The starting design was a 73-residue helical minibinder, set against an ABM domain-containing protein from Pseudomonadota. All structures and binding outcomes here came from computation, and none was measured.

Target: MPYARINMAEFRTRDEMTKTLSILKNDIKSVFPEIRAFTAIETSETSILTISVYDDKAAADRALEQRDKHHEDKDLSDIFSHEGFVECMYFDNEKLAL

Starting binder: SREEEIRRLEHKERMMRIFAAANENQIRGAGARVEREGSPEAEEELEDVIARYRKFMAKFRRAQAELERVRAQ

Co-folded model of the target and the binder:
Amino acid sequence: MPYARINMAEFRTRDEMTKTLSILKNDIKSVFPEIRAFTAIETSETSILTISVYDDKAAADRALEQRDKHHEDKDLSDIFSHEGFVECMYFDNEKLAL
Amino acid sequence: SREEEIRRLEHKERMMRIFAAANENQIRGAGARVEREGSPEAEEELEDVIARYRKFMAKFRRAQAELERVRAQ
């Protein structure tokens, strides 16, 4: 059953946030090989809210280890989360303008 | 500046309060499942959400203390 994690990430500076967003935009599958969907929302000048979706809870749990490995020596930010099973997910096939 | 730091910490605390409510609702749902099913799987789910909630609340309390510390400067 698909599983999702909602993360709030706080950064000390906007530059740190922009660098992190750039990495995720360009390399998400390299950082999180099992990720199926990813959304990032700017919630303040120095904070983002992300939604990550995986095939099952086990894949989501492995992603926590992958996140910790990737952010271990760069984490000047704070992260907190909520997670649960996905009951419904819809994608429109039309391209989004980003 | 100190004012910018306070605003950042206040935003974080507001968001954590929302996540706390979501986690608490998840505990209620898992508890209700144990009442209905009484299965080992339902019990494991309840233990998992409680463990995650405890970790989250520890972070929330630290964030609240940090905000109060900065306000008191």
């Amino acid at each position: 059953m698909p599983y999702a994690r909602i993360n709030m990430a706080e950064f000390r500076t906007r530059d740190e946030m922009t660098k992190t967003l750039s990495i995720l935009k360009n390399d998400i599958k390299s950082v999180f090989p099992e990720i199926r969907a990813f959304t990032a929302i700017e919630t303040s000048e120095t904070s983002i809210l992300t939604i990550s979706v995986y095939d099952d809870k086990a894949a989501a749990d492995r992603a926590l280890e992958q996140r910790d490995k990737h952010h271990e020596d760069k984490d000047l930010s704070d992260i907190f989360s909520h997670e649960g099973f996905v009951e419904c997910m819809y994608f429109d096939n039309e391209k989004l303008a980003l | 500046s100190r004012e910018e730091e306070i605003r950042r910490l206040e935003h974080k605390e507001r968001m954590m309060r929302i996540f706390a409510a979501a986690n608490e609702n998840q505990i209620r749902g898992a508890g209700a499942r144990v009442e209905r099913e009484g299965s080992p799987e339902a019990e494991e789910e309840l233990e998992d959400v409680i463990a995650r909630y405890r970790k989250f609340m520890a972070k929330f309390r630290r964030a609240q203390a940090e905000l109060e510390r900065v306000r008191a400067q």

Two binder helices lay across the target's strands. On helix 1, M15, M16 and F19 gathered around target F80, with M15 also reaching M8 and F19 reaching I6, S81 and H82. Binder A22, N23 and Q26 met target H82, while H11 hydrogen-bonded to target S47 and K12 paired with target D78. On helix 2, D48 and R52 formed salt bridges with target K57 and E83, F56 rested on target F80, and K59 hydrogen-bonded to the backbone of target I79.

## Mutant 1: R8Y+R52S

With R8Y+R52S, predicted binding dropped sharply, and no reliable bound arrangement emerged. On helix 1, R8 had only grazed target E10, F11 and T46, whereas R52 on helix 2 had lain against target E83 and paired with its charge. Serine is too short and uncharged to replace that, making it the likelier culprit, though the two substitutions were not separated.

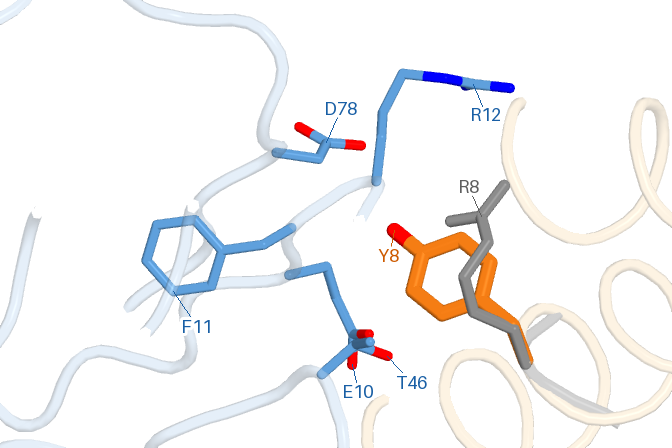
R8Y overlaid on the earlier pose near target E10, F11 and T46, with the old side chain gray, the new one orange and target residues blue. Only one of the repeated predictions is pictured each time, with dashes for its possible hydrogen bonds; the description keeps to bonds found in a majority of the models.

## Mutant 2: R8Q+K59E

Here R8Q+K59E greatly lowered predicted binding, leaving the pose uncertain. Glutamate at binder position 59 cannot donate lysine's hydrogen bond to the backbone of target I79, and it would bring negative charge near target D78. Glutamine also removed a positive charge near target E10, so either change could have hurt.

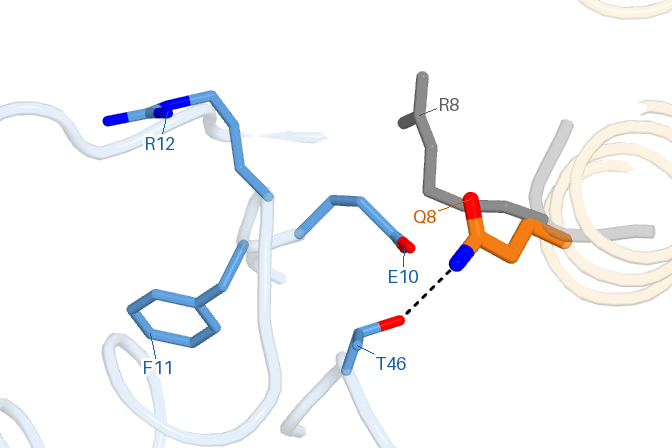
R8Q beside target E10, F11, R12 and T46.

## Mutant 3: R52I

The R52I variant was expected to bind far more weakly than the current lead, still the starting design, and had no dependable pose. This time the loss belonged to position 52 alone. Isoleucine offers a hydrophobic surface, but has neither the reach nor the charge that arginine presumably needed to engage target E83.

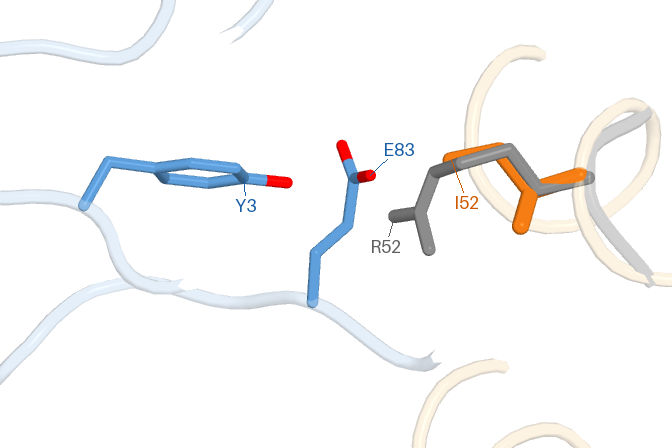
R52I overlaid on the earlier pose, with target Y3 and E83.

## Mutant 4: H11F+M15I

Relative to the current lead, H11F+M15I cut predicted affinity steeply, and the binder could not be placed with confidence. These residues sit a turn apart on helix 1. Phenylalanine gave up the histidine's hydrogen bond to target S47, while the shorter, branched isoleucine may have fitted poorly where flexible methionine had touched both target M8 and F80. Their separate effects were unresolved.

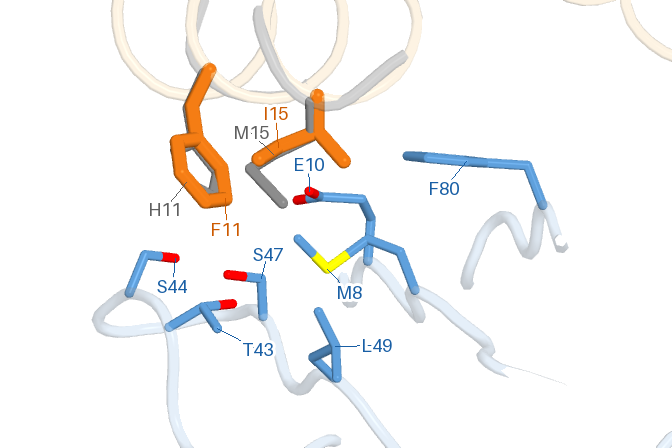
H11F+M15I overlaid on the earlier pose, near target M8, T43, S47 and F80.

## Mutant 5: M16E+R52K

In the M16E+R52K variant, the modelled association was much weaker than in the current lead, with no convincing pose. Glutamate put a charge where M16 had leaned on the ring of target F80. Lysine kept the positive charge at position 52 but lacks arginine's broad, hydrogen-bonding tip. Because both changed, this did not settle whether lysine could serve target E83.

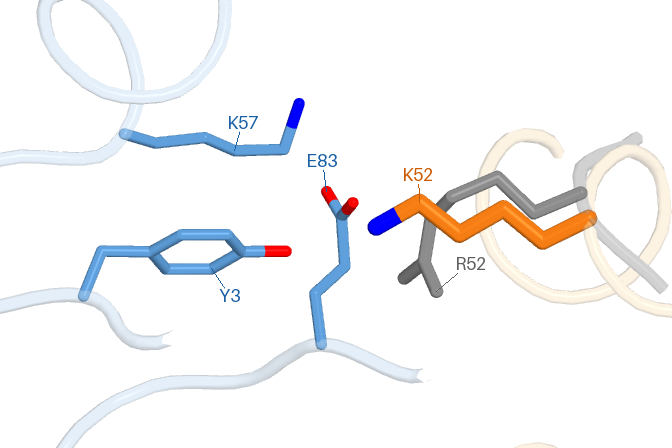
R52K overlaid on the earlier pose, with target Y3, K57 and E83.

## Mutant 6: H11F+M15K

Given H11F+M15K, predicted binding fell. Binder F11 only brushed target T43, in place of histidine's hydrogen bond to S47. Binder K15 kept contact with target M8 and found a salt bridge to E10, but no longer touched F80. The new charge pair apparently did not make up for what was lost. The decline was milder than with H11F+M15I, suggesting that a long, flexible chain suited position 15 better than a branched one.

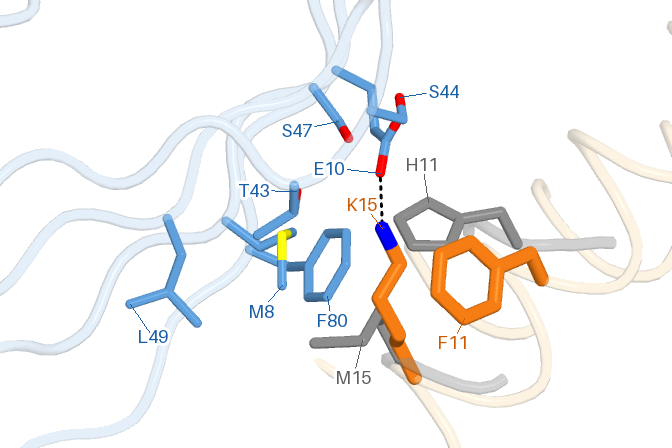
M15K+H11F among target M8, E10, T43, S47 and F80.

## Mutant 7: N23F+A30Y

Here N23F+A30Y raised predicted binding, and the pair was carried forward. On helix 1, position 23 traded a hydrogen bond to target H82 for ring packing against it. Position 30, which had made no consistent contact, now lightly touched target F85. Elsewhere, binder E45 settled against F85 and binder K59 gained a salt bridge to target D78. Broader coverage of the target's rings plausibly helped, but neither substitution could be credited alone.

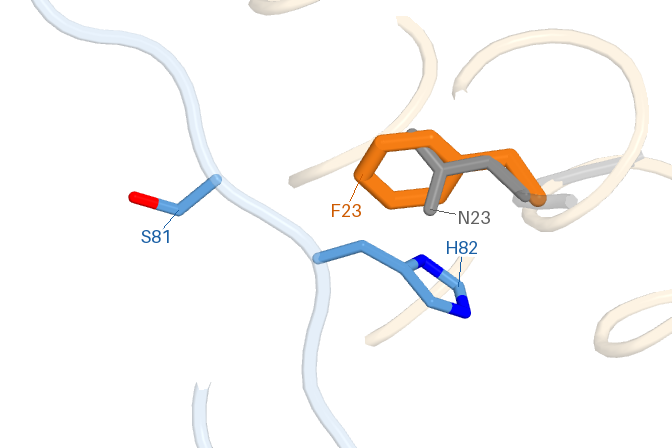
N23F next to target S81 and H82.

## Mutant 8: F23H+K59M

The F23H+K59M variant was expected to bind about as well as the current lead, and was not kept. Binder H23 both packed on target H82 and hydrogen-bonded to it. Binder M59 gave up lysine's links to target D78 and I79 but lay against F80, while binder R8 came near the like-charged target R12. Gains and losses may have cancelled. Lysine at 59 was evidently replaceable in this setting.

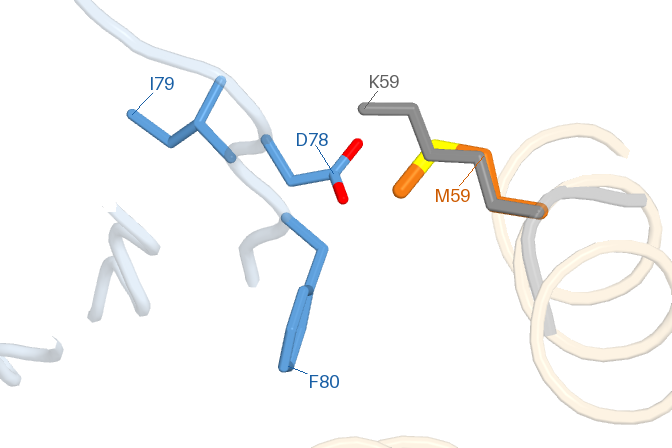
K59M beside target D78, I79 and F80.

## Mutant 9: H11F+E43A

Against the current lead, H11F+E43A increased predicted affinity, and both substitutions were kept. Binder H11 had been touching target T43 and hydrogen-bonding to T43 and S47. Phenylalanine dropped those bonds and packed on target M8 and T43, while binder M15 lost its M8 contact.

Binder position 43, on helix 2, had no lasting target contact before or after, so any benefit there was indirect, perhaps from alanine's helix preference or one less negative charge. The earlier H11F losses may have reflected the accompanying M15 changes, although the background had also changed.

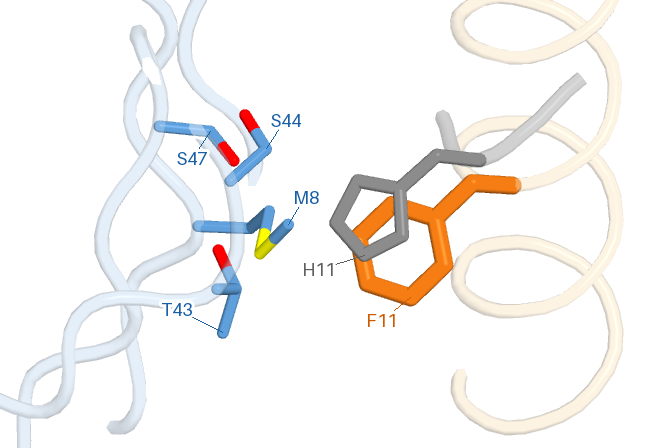
H11F with target M8, T43, S44 and S47.

## Mutant 10: F19T

In the F19T variant, the predicted interaction was far weaker than in the current lead, and no trustworthy pose remained. F19 sat in the middle of helix 1's binding face, spanning target I6, F80, S81 and H82. A small, polar threonine would probably leave much of that patch uncovered.

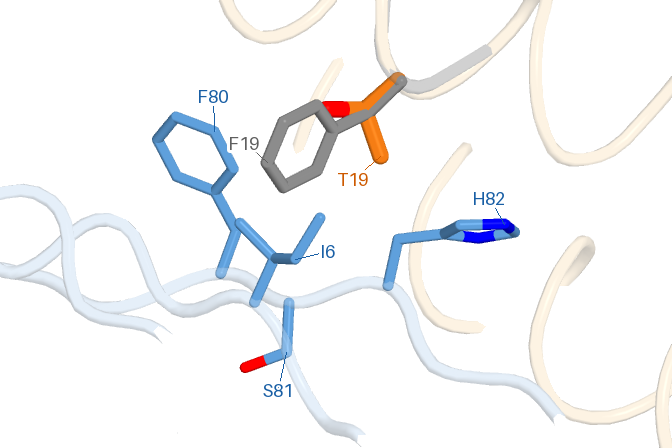
F19T overlaid on the earlier pose, with target I6, F80, S81 and H82.

## Mutant 11: Q26E+E45W

With Q26E+E45W, predicted binding plunged and the binder's placement became uncertain. Q26 on helix 1 had touched target H82 and hydrogen-bonded to the backbone of E83. Glutamate lacks the amide's donor group and would add negative charge near that acidic residue. On helix 2, tryptophan might also have been too bulky where E45 had met target F85. Either could account for the loss.

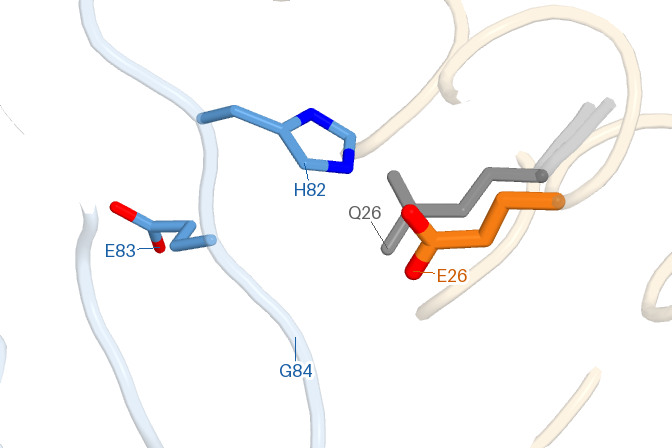
Q26E near target H82, E83 and G84.

## Mutant 12: F19W+Y30L

Here F19W+Y30L lowered predicted binding severely, without a credible pose. Tryptophan kept position 19 aromatic, but its larger ring may not have fitted among target I6, F80, S81 and H82. Binder Y30 had only skimmed target F85, so position 19 was the stronger suspect, though leucine could have contributed.

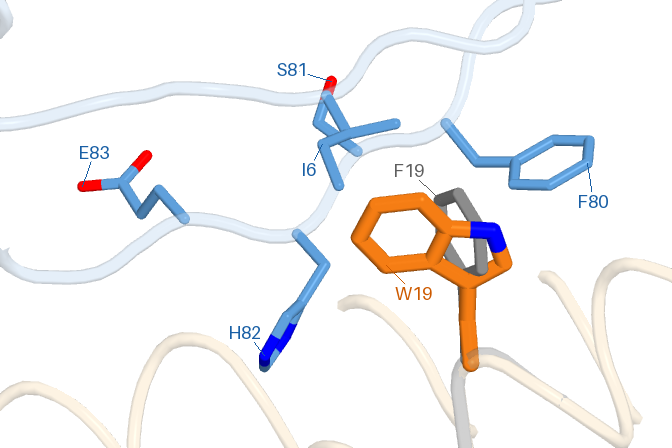
F19W overlaid on the earlier pose, near target I6, F80, H82 and E83.

## Mutant 13: F19V

The F19V variant was expected to bind much less well than the current lead, and its pose was unreliable. Valine is shaped like threonine but has no hydroxyl, so polarity alone could not explain the F19T result. The patch around target I6 and F80 seemed to need the reach and flat face of the phenyl ring.

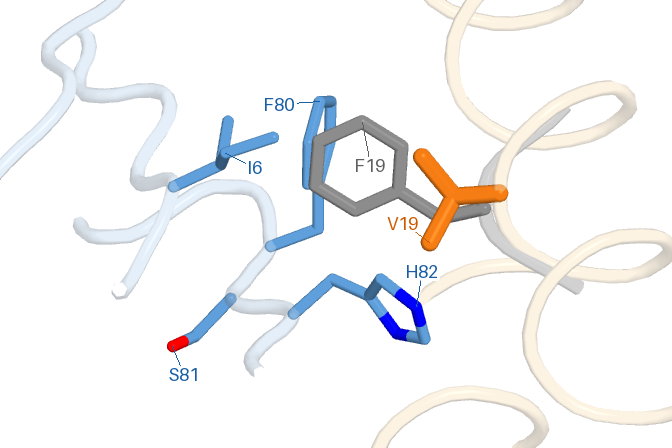
F19V with target I6, F80, S81 and H82.

## Mutant 14: F19K+Y30W

Compared with the current lead, F19K+Y30W strongly reduced predicted affinity, and no clear pose emerged. Lysine has length, but it would place a charge against target I6 and F80 with no ring to cover them. Whatever tryptophan at binder position 30 did near target F85, it did not rescue the design.

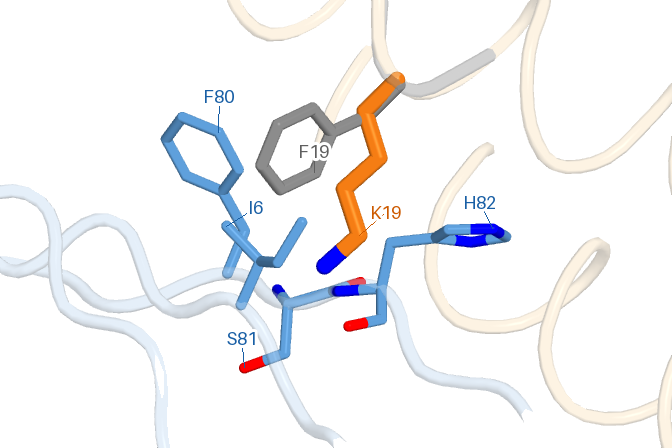
F19K overlaid on the earlier pose, with target I6, F80, S81 and H82.

## Mutant 15: F19I+E45K

In the F19I+E45K variant, computed binding was far weaker than in the current lead, again with an uncertain pose. Isoleucine kept position 19 hydrophobic, but probably could not span the patch from target I6 to H82. Lysine at binder position 45 reversed the charge beside target F85 and may have been repelled by nearby target K57, so the blame could be shared.

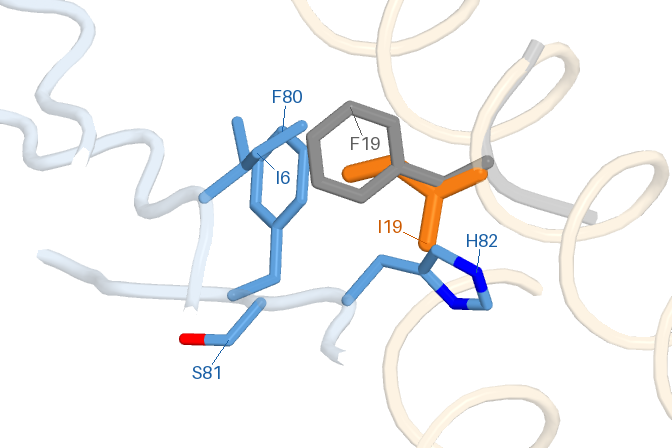
F19I overlaid on the earlier pose, with target I6, F80, S81 and H82.

## Mutant 16: E45Y

Given E45Y alone, predicted binding rose, and this became the current lead. Glutamate had touched only target F85. Tyrosine packed against target Y3, K57 and F85 and hydrogen-bonded to Y3, suggesting that a ring with a polar tip suited this partly aromatic, partly polar site.

Elsewhere, binder M15 regained target M8, binder K12 stopped packing on target D78 but kept their salt bridge, and binder D48 came near the like-charged target E83. The gain also showed that position 45 could accept a ring, though tryptophan had never been tested there alone.

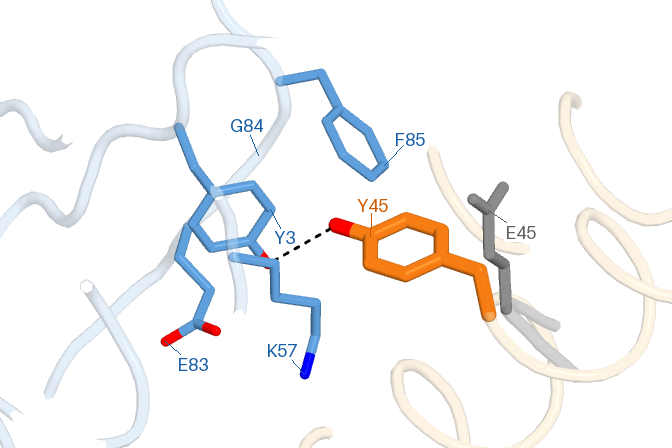
E45Y among target Y3, K57, E83 and F85.

## What the target wants

The best design overall carried H11F+N23F+A30Y+E43A+E45Y. It was predicted to bind far better than the start, with a confidently modelled interface.

Final binder: SREEEIRRLEFKERMMRIFAAAFENQIRGYGARVEREGSPEAAEYLEDVIARYRKFMAKFRRAQAELERVRAQ

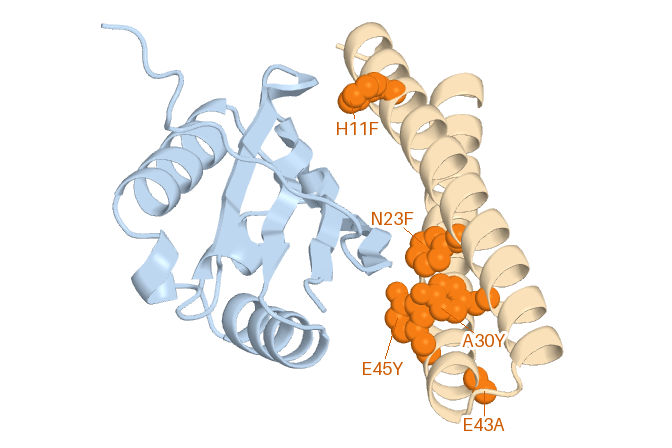
The whole final complex, with the target pale blue, the binder pale orange and side chains that differ from the start as orange spheres.

The predictions favored a hydrophobic core over the target's strands, centered on phenylalanine at binder position 19. Every design that replaced it fared far worse, including the single changes to threonine and valine. Binder M15, M16 and F56 completed the cover over target F80.

Around that core, the predictions favored rings: binder F11 against target M8 and T43, F23 or possibly histidine against target H82, and Y45 against target Y3, K57 and F85. Only Y45 was shown to help on its own, and binder Y30 and A43 made no firm contact in the final model.

At the rim, they favored arginine at binder position 52 for target E83, with R8, K12 and K59 facing target E10 and D78, D48 facing target K57, and Q26 bonding to the backbone of target E83. The clearest things to avoid were shrinking F19 and replacing R52 with a short, uncharged side chain. On the weaker evidence of paired substitutions, the predictions also disfavored isoleucine or lysine at binder position 15 and glutamate at 16, 26 or 59.